The binder covers a surface of the AdcR protein from Weissella that is assembled from helices, strands and the loops joining them. Nonpolar side chains lie there among both acidic and basic ones.

Target sequence: MATEEYAEQLDHFLNDVRVMAENQREILLGESNSAITTTQGHVLMLLAQNGPQTNSELARALGVSGAAITKAMKGLAGEEDPMVNAIPDPDDGRVSRWSLTGLGISMASAHAQRHRETLAEYQNVFAVFTESDQTAISHFLTLVADRLHGDTDN

Starting sequence of the 94-residue minibinder: SLMEKLLYEIETNKNPNMIFFALAEVIEEEFKKGLSEEELEEAAEFIEEFAEEYREEVLSEENFSEKDEEVLEDLDDAVEYFREFIEELKEELQ

Predicted starting complex, target first:
């Protein structure tokens, strides 16, 4: 295959990834649909890891706006089978801390497990290649990632 | 009326996030029963006025603190969420 054909292959691959991300789908192998958004999954994992947190703490940890956290929490605190509950901050009841429900704990665990399964599938893909080829692929991914980050720095 | 239902929710909560989630739930329920674009605009104006009054009350505290700043951040974030929420409902009417 000529270098031009490899370049076109990469372009199509990156476009597929972009389309998946634009539809707010998890980019995880093994499952094509998710009941929660990427932001919501990360919120649940942070709460499982660190215990109850405020909107500001979650926003800082994830590098997203406070409004994005508010929107995520409204979805997770849904009327039936909520994954999170608001509890008042012990020092000031005007501030919410968010805690996991039993379903929230289960969903956080499921999200973490899907991530582990996705990494295992990546390992299976790499296992088809020699160690030398894996090194070349790793180098390739690094070079492309550097170019993508360089473009966003402009 | 819609406004009376919204006012009732404000009186039962002290926390901006809880207030705004309760308000959104009331509006969603009433929207399913049929709300006009004008009623959605009235709700938006009510919310803006409430937020301004809440902000003024917080700013009047004798000893303004980091906790007051966090409350105002939560308020601003909730208002931004609610503006988007109302606009989405208006788009569904079209």
């Amino acid at each position: 295959m000529a270098t031009e054909e490899y370049a076109e292959q990469l372009d199509h691959f990156l476009n597929d990834v972009r389309v998946m991300a634009e539809n707010q789908r998890e980019i995880l192998l093994g499952e094509s649909n998710s009941a929660i958004t990427t932001t919501q999954g990360h919120v649940l994992m942070l709460l499982a890891q660190n215990g109850p947190q405020t909107n500001s703490e979650l926003a800082r940890a994830l590098g997203v706006s406070g409004a994005a956290i508010t929107k995520a929490m409204k979805g997770l605190a849904g009327e039936e089978d909520p994954m999170v509950n608001a509890i008042p901050d012990p020092d000031d009841g005007r501030v919410s801390r968010w805690s996991l429900t039993g379903l929230g704990i289960s969903m956080a665990s499921a999200h973490a497990q899907r991530h582990r399964e996705t990494l295992a599938e990546y390992q299976n893909v790499f296992a088809v290649f020699t160690e030398s080829d894996q090194t070349a692929i790793s180098h390739f991914l690094t070079l492309v990632a550097d170019r993508l980050h360089g473009d966003t720095d402009n | 009326s819609l406004m009376e239902k919204l006012l009732y929710e404000i009186e039962t909560n002290k926390n901006p996030n809880m207030i705004f989630f309760a308000l959104a739930e009331v509006i969603e329920e009433e929207f399913k029963k049929g709300l006009s674009e004008e009623e959605l605009e009235e709700a938006a104006e009510f919310i803006e006025e409430f937020a301004e009054e809440y902000r003024e009350e917080v700013l009047s505290e004798e000893n303004f603190s980091e906790k007051d700043e966090e409350v105002l951040e939560d308020l601003d974030d909730a208002v931004e969420y609610f503006r988007e929420f109302i606009e989405e409902l208006k788009e569904e009417l079209q």

Every structure and effect reported here comes from computational prediction rather than measurement. Each variant is built from, and compared with, the best design so far, called the parent sequence.

## Variant 1: E84M

Glu84, on the binder's fourth helix, only grazes the target's Lys71. Given E84M, the binder will likely bind about as well as before. Met84 brushes the target's Ala67 instead, suggesting a position too peripheral for either charge or a nonpolar chain to matter much. The parent sequence stays.

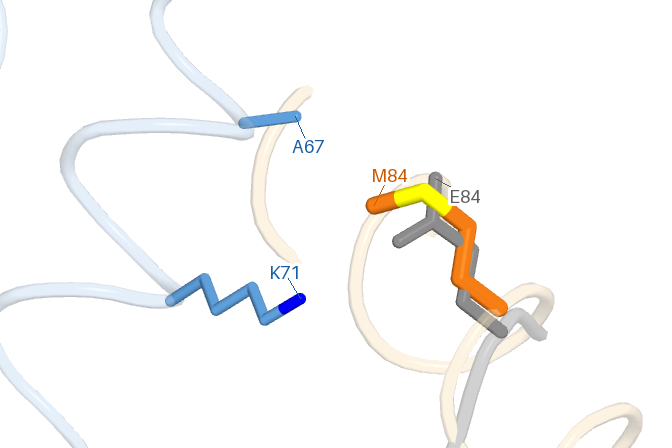
E84M near the target's Ala67 and Lys71, with the old side chain in gray, the new one in orange and target residues in blue. Each close-up shows one of several predicted models, with close polar atoms joined by dashes; the description keeps to bonds found in a majority of the models.

## Variant 2: F21I and E70D

Phe21, on the binder's second helix, rests against the target's Thr70, Met73, Lys74 and Trp98. The binder's Glu70, on the fourth helix, hydrogen-bonds to target Thr54 and lies against Val95. Carrying F21I and E70D, the binder is predicted to outperform the parent sequence, and both substitutions are kept.

Ile21 retains all four partners, while the shorter Asp70 gives up the hydrogen bond and scarcely reaches Val95. Elsewhere, binder Asn17 gains a hydrogen bond to target Thr70 and binder Ala24 meets target Lys74, although a hydrogen bond to target Gly93 and a salt bridge to Asp91 disappear. A smaller residue at position 21 may let the second helix settle closer, but neither substitution can be credited alone.

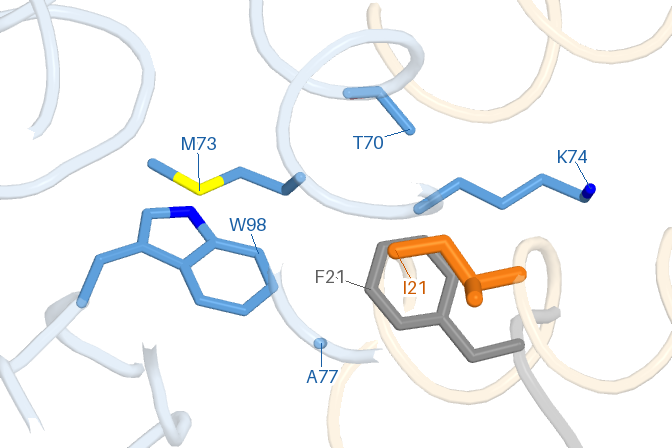
F21I among the target's Thr70, Met73, Lys74, Ala77 and Trp98.

## Variant 3: D74A and A78R

Consider D74A with A78R, both on the binder's fourth helix. Asp74 lightly touches the target's Asn55, Arg94 and Ser96, and Ala78 just reaches its Thr70. The pair greatly hurts predicted binding and is dropped.

No reliable arrangement of the complex emerges. Removing an acid near the target's Arg94 could be responsible, as could forcing a long arginine into an alanine's space.

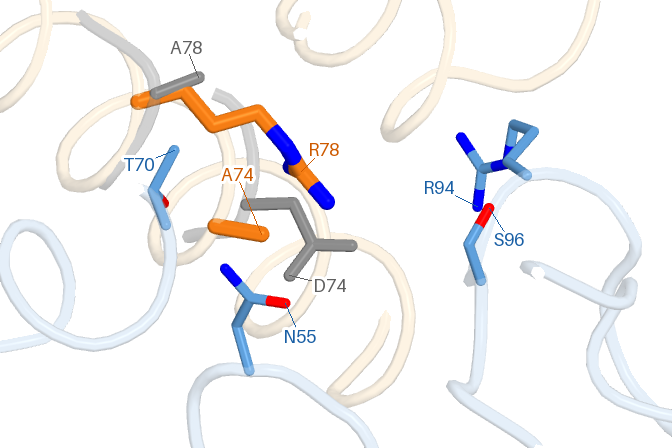
D74A and A78R with the target's Asn55, Thr70, Arg94 and Ser96.

## Variant 4: I21M and V71W

The binder's Ile21 sits among target Thr70, Met73, Lys74 and Trp98, and its Val71 leans on Arg94 in a target loop. Once I21M and V71W are introduced, the modelled interaction weakens sharply, so the parent sequence stands.

The binder has no dependable placement. Tryptophan may be too bulky beside the loop, or flexible methionine may fit less well than branched isoleucine; this variant cannot separate the two.

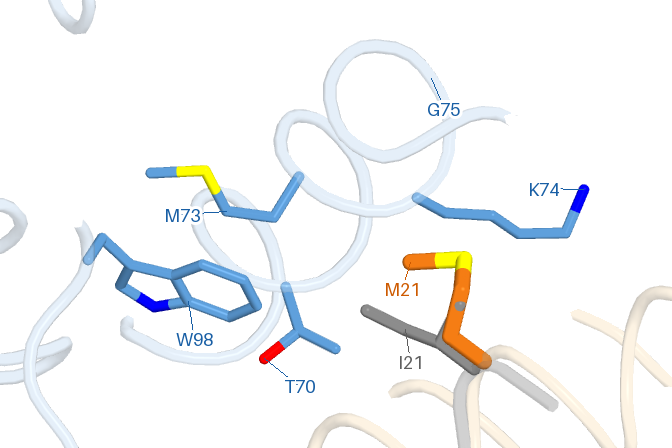
I21M, laid onto the parent sequence's pose, with the target's Thr70, Met73, Lys74, Gly75 and Trp98.

## Variant 5: M18L

Met18, on the binder's second helix, lies against Ala86 and Trp98 in the target's strands. The M18L variant looks like a better binder in the prediction and becomes the parent sequence.

Leu18 keeps both contacts. Nearby, binder Lys14 comes to rest on target Arg94, while binder Asn15 loses its hydrogen bond to Ser96. Leucine is similar to methionine in size but less flexible, and it plausibly fits this nonpolar patch more snugly.

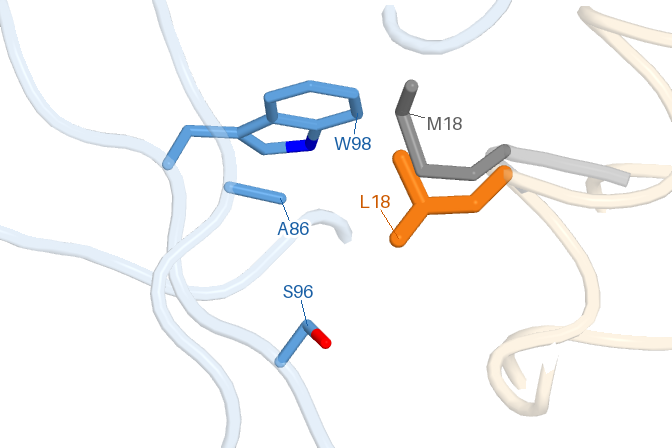
M18L beside the target's Ala86, Ser96 and Trp98.

## Variant 6: A78I

The binder's Ala78 makes only glancing contact with target Thr70. The expected effect of A78I on affinity is strongly detrimental, and alanine stays.

Ile78 still hardly touches Thr70, but contacts shift along the binder's loop. Lys14 leaves target Gly93 and Arg94, Pro16 meets Arg94, and Asn15 trades its hydrogen bond with the Arg94 backbone for bonds to Gly93 and Ser96. These exchanges do not readily explain so large a loss. Added bulk may disturb the packing of the binder's helices, which would also fit the earlier result with arginine.

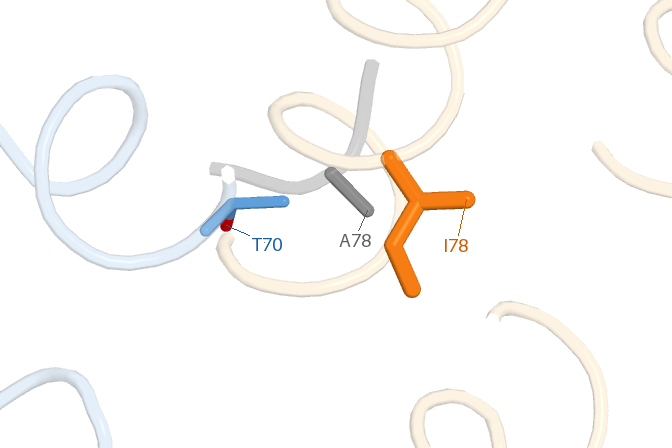
A78I next to the target's Thr70.

## Variant 7: D74K

The binder's Asp74 now skims the target's Asn55 and Ser56. With D74K, the binder will likely bind far worse, and the substitution is discarded.

The model cannot settle on a complex. Both variants that remove this aspartate fare badly, so a short acid may matter here despite its sparse contacts, perhaps by complementing the nearby target Arg94.

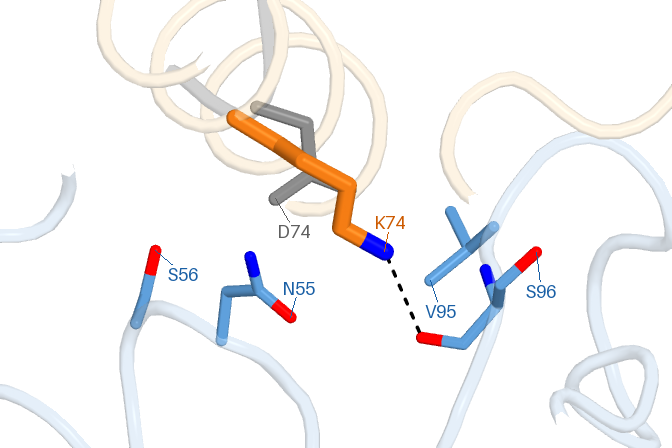
D74K with the target's Asn55, Ser56, Val95 and Ser96.

## Variant 8: Y81L

Tyr81, on the binder's fourth helix, spreads across Ala67, Thr70, Lys71 and Lys74 of a target helix. The binder carrying Y81L falls far below the parent sequence in predicted binding and is set aside.

No trustworthy pose remains. Leucine is hydrophobic, but it probably cannot replace a broad, flat ring lying along the hydrocarbon stems of two lysines.

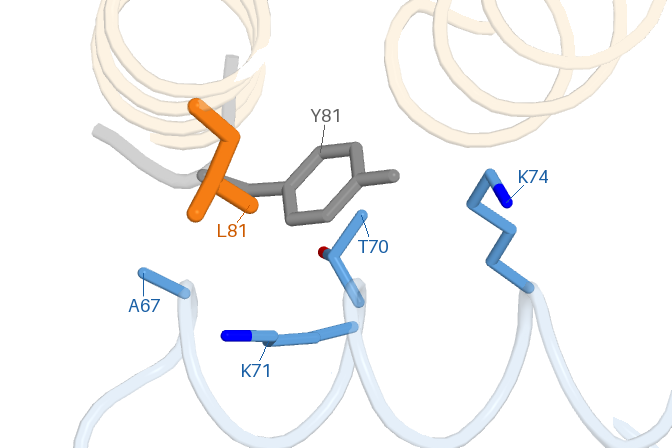
Y81L facing the target's Ala67, Thr70, Lys71 and Lys74.

## Variant 9: E25D

Next comes E25D, on the binder's second helix, where Glu25 lies close to the like charge of target Glu79. The substitution helps predicted binding and is carried forward.

Asp25 remains near Glu79 but forms a salt bridge with target Lys74. Since the charge is unchanged, the gain probably comes from geometry: one methylene fewer places the carboxylate where the lysine can pair with it.

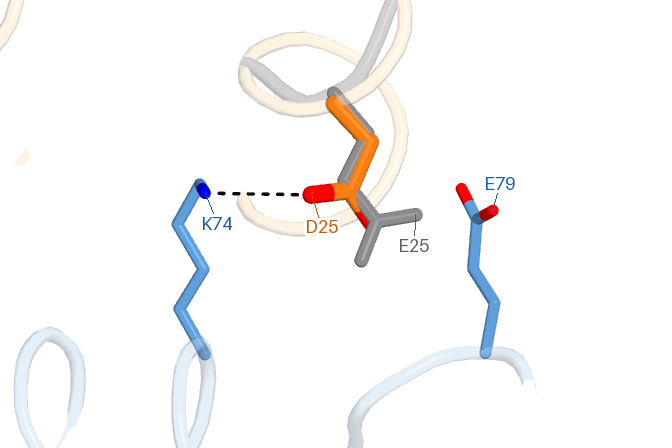
E25D with the target's Lys74 and Glu79.

## Variant 10: A24I and D68E

The binder's Ala24 nestles against target Lys74, and its Asp68 forms a salt bridge with target Arg94. Once A24I and D68E are made, the computed interaction becomes much weaker, and neither is retained.

The complex has no well-defined arrangement. Isoleucine could crowd Lys74, or the longer acid could misalign the bridge to Arg94. Either or both may be responsible.

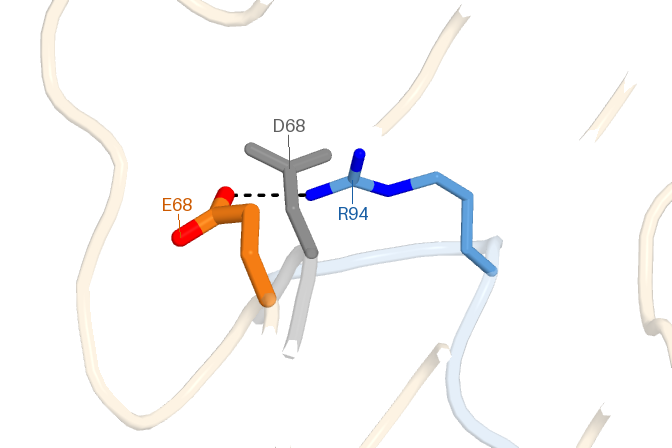
D68E beside the target's Arg94.

## Variant 11: L18Y

The binder's Leu18 covers target Ala86 and Trp98. The L18Y variant looks like a far poorer binder in the model, so leucine remains.

No convincing placement is found. A site that accepts methionine and favors leucine seems to lack room for a rigid ring with a polar tip.

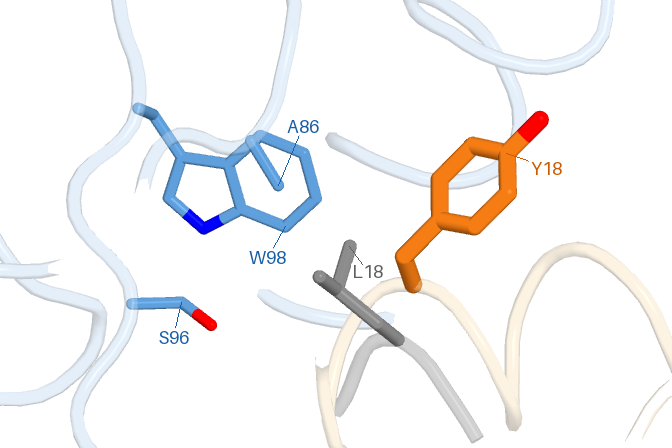
L18Y near the target's Ala86, Ser96 and Trp98.

## Variant 12: I47A and Y81F

Ile47, on the binder's third helix, has no consistent contact with the target, whereas Tyr81 spans target Ala67, Thr70, Lys71 and Lys74. Little effect on affinity is expected from I47A with Y81F, and the parent sequence is unchanged.

Ala47 likewise stays clear of the target, and Phe81 preserves all four contacts. Set beside the leucine result, this suggests that the ring matters more than its hydroxyl.

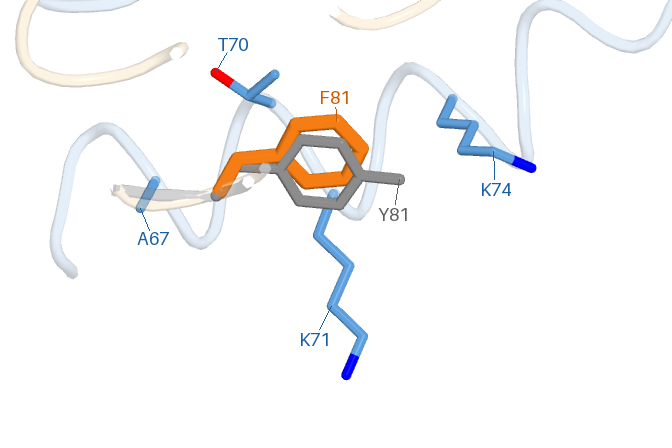
Y81F against the target's Ala67, Thr70, Lys71 and Lys74.

## Variant 13: F85W

Phe85, on the binder's fourth helix, sits at the fringe of target Lys74. Given F85W, the binder will likely bind much more weakly, so phenylalanine is kept.

The prediction yields no secure pose, and one faint contact does not explain why. The larger ring may disrupt the binder's own packing.

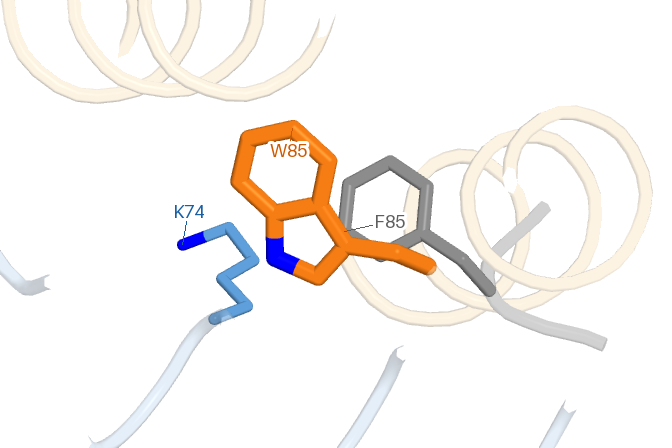
F85W near the target's Lys74.

## Variant 14: A24W

The binder's Ala24 lies directly against target Lys74. Carrying A24W, the binder is predicted to fall well short of the parent sequence, which stands.

The variant cannot be positioned with confidence. The second helix probably approaches the target too closely here to admit a large side chain, a reading consistent with the variant containing A24I.

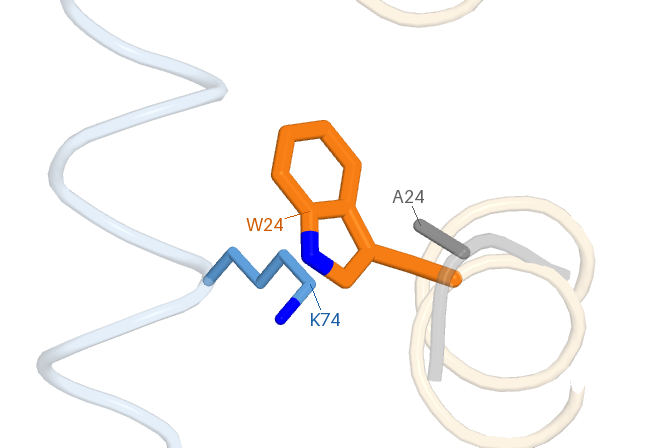
A24W, laid onto the parent sequence's pose, beside the target's Lys74.

## Variant 15: E57D and Y81F

Consider E57D with Y81F. Glu57, on the binder's third helix, makes no lasting target contact, while Tyr81 lies across the target helix from Ala67 to Lys74. The pair leaves predicted binding essentially unchanged and is not adopted.

Asp57 also remains outside the interface, and Phe81 again holds all of tyrosine's partners. The hydroxyl once more appears dispensable.

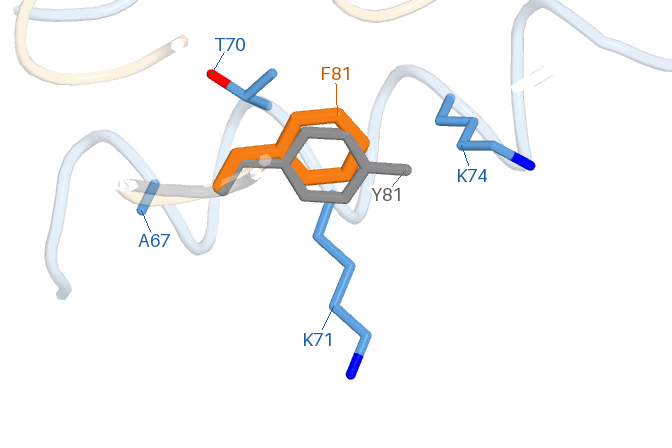
Y81F with the target's Ala67, Thr70, Lys71 and Lys74.

## Variant 16: Y81D

The ring of binder Tyr81 rests on target Ala67, Thr70, Lys71 and Lys74. Once Y81D is introduced, the modelled interaction weakens drastically, and tyrosine stays.

No credible complex results. Although an acid might seem suited to two lysines, the series at this position suggests that they serve chiefly as a packing surface, which aspartate is too small and polar to cover.

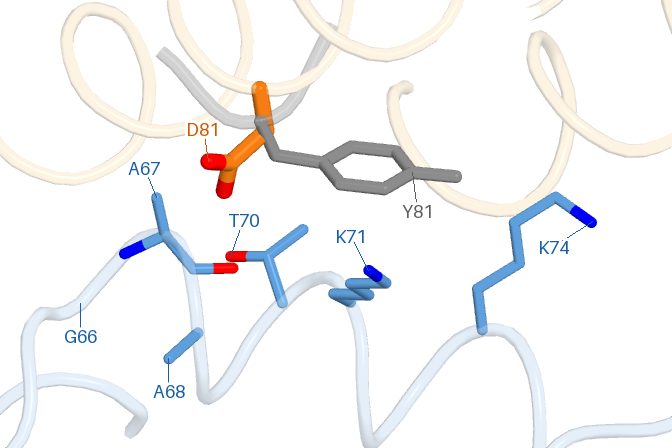
Y81D, laid onto the parent sequence's pose, with the target's Gly66, Ala67, Ala68, Thr70, Lys71 and Lys74.

## The resulting design

The best design overall is variant 9, which combines M18L, F21I, E25D and E70D. It is predicted to bind far better than the starting sequence, and its interface is modelled with confidence.

Final sequence: SLMEKLLYEIETNKNPNLIFIALADVIEEEFKKGLSEEELEEAAEFIEEFAEEYREEVLSEENFSEKDEDVLEDLDDAVEYFREFIEELKEELQ

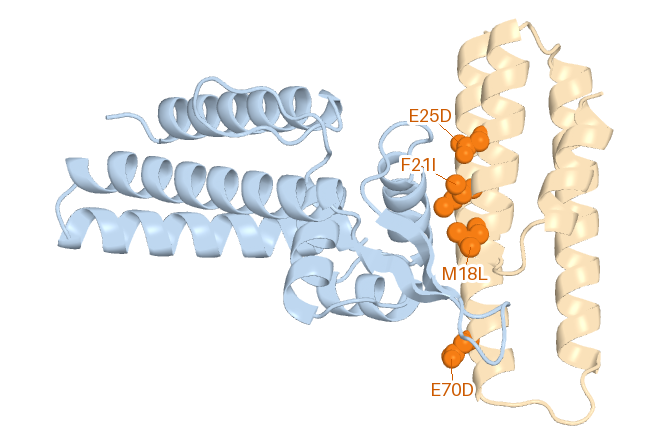
The whole final complex, with the target in pale blue, the binder in pale orange and side chains that differ from the start as orange spheres.

## What the target asks of a binder

The predictions favor a nonpolar center carried by three binder positions. Leucine at 18 covers the target's Ala86 and Trp98. Isoleucine at 21, adopted together with Asp70, fits among target Thr70, Met73, Lys74 and Trp98. An aromatic ring at 81, either tyrosine or phenylalanine, lies along the target helix bearing Lys71 and Lys74.

Around this center, the favored design sets acids against the target's basic residues: binder Asp25 and Glu28 pair with Lys74, Asp68 with Arg94, and Glu88 with Lys71. Binder Lys67 bridges to target Asp89, and Asn15, Asn17, Glu73 and Asp77 supply hydrogen bonds. Of these polar positions, only 25 is tested alone, and there the shorter acid is preferred.

The predictions disfavor added bulk at binder positions 24, 78 and 85, tyrosine at 18, loss of the ring at 81, and replacement of Asp74, especially by lysine. Positions 47, 57 and 84 appear tolerant of the substitutions tried. Light contact is no guarantee of freedom, however, since residues 74, 78 and 85 scarcely meet the target, yet a single substitution at any of them greatly reduces predicted binding.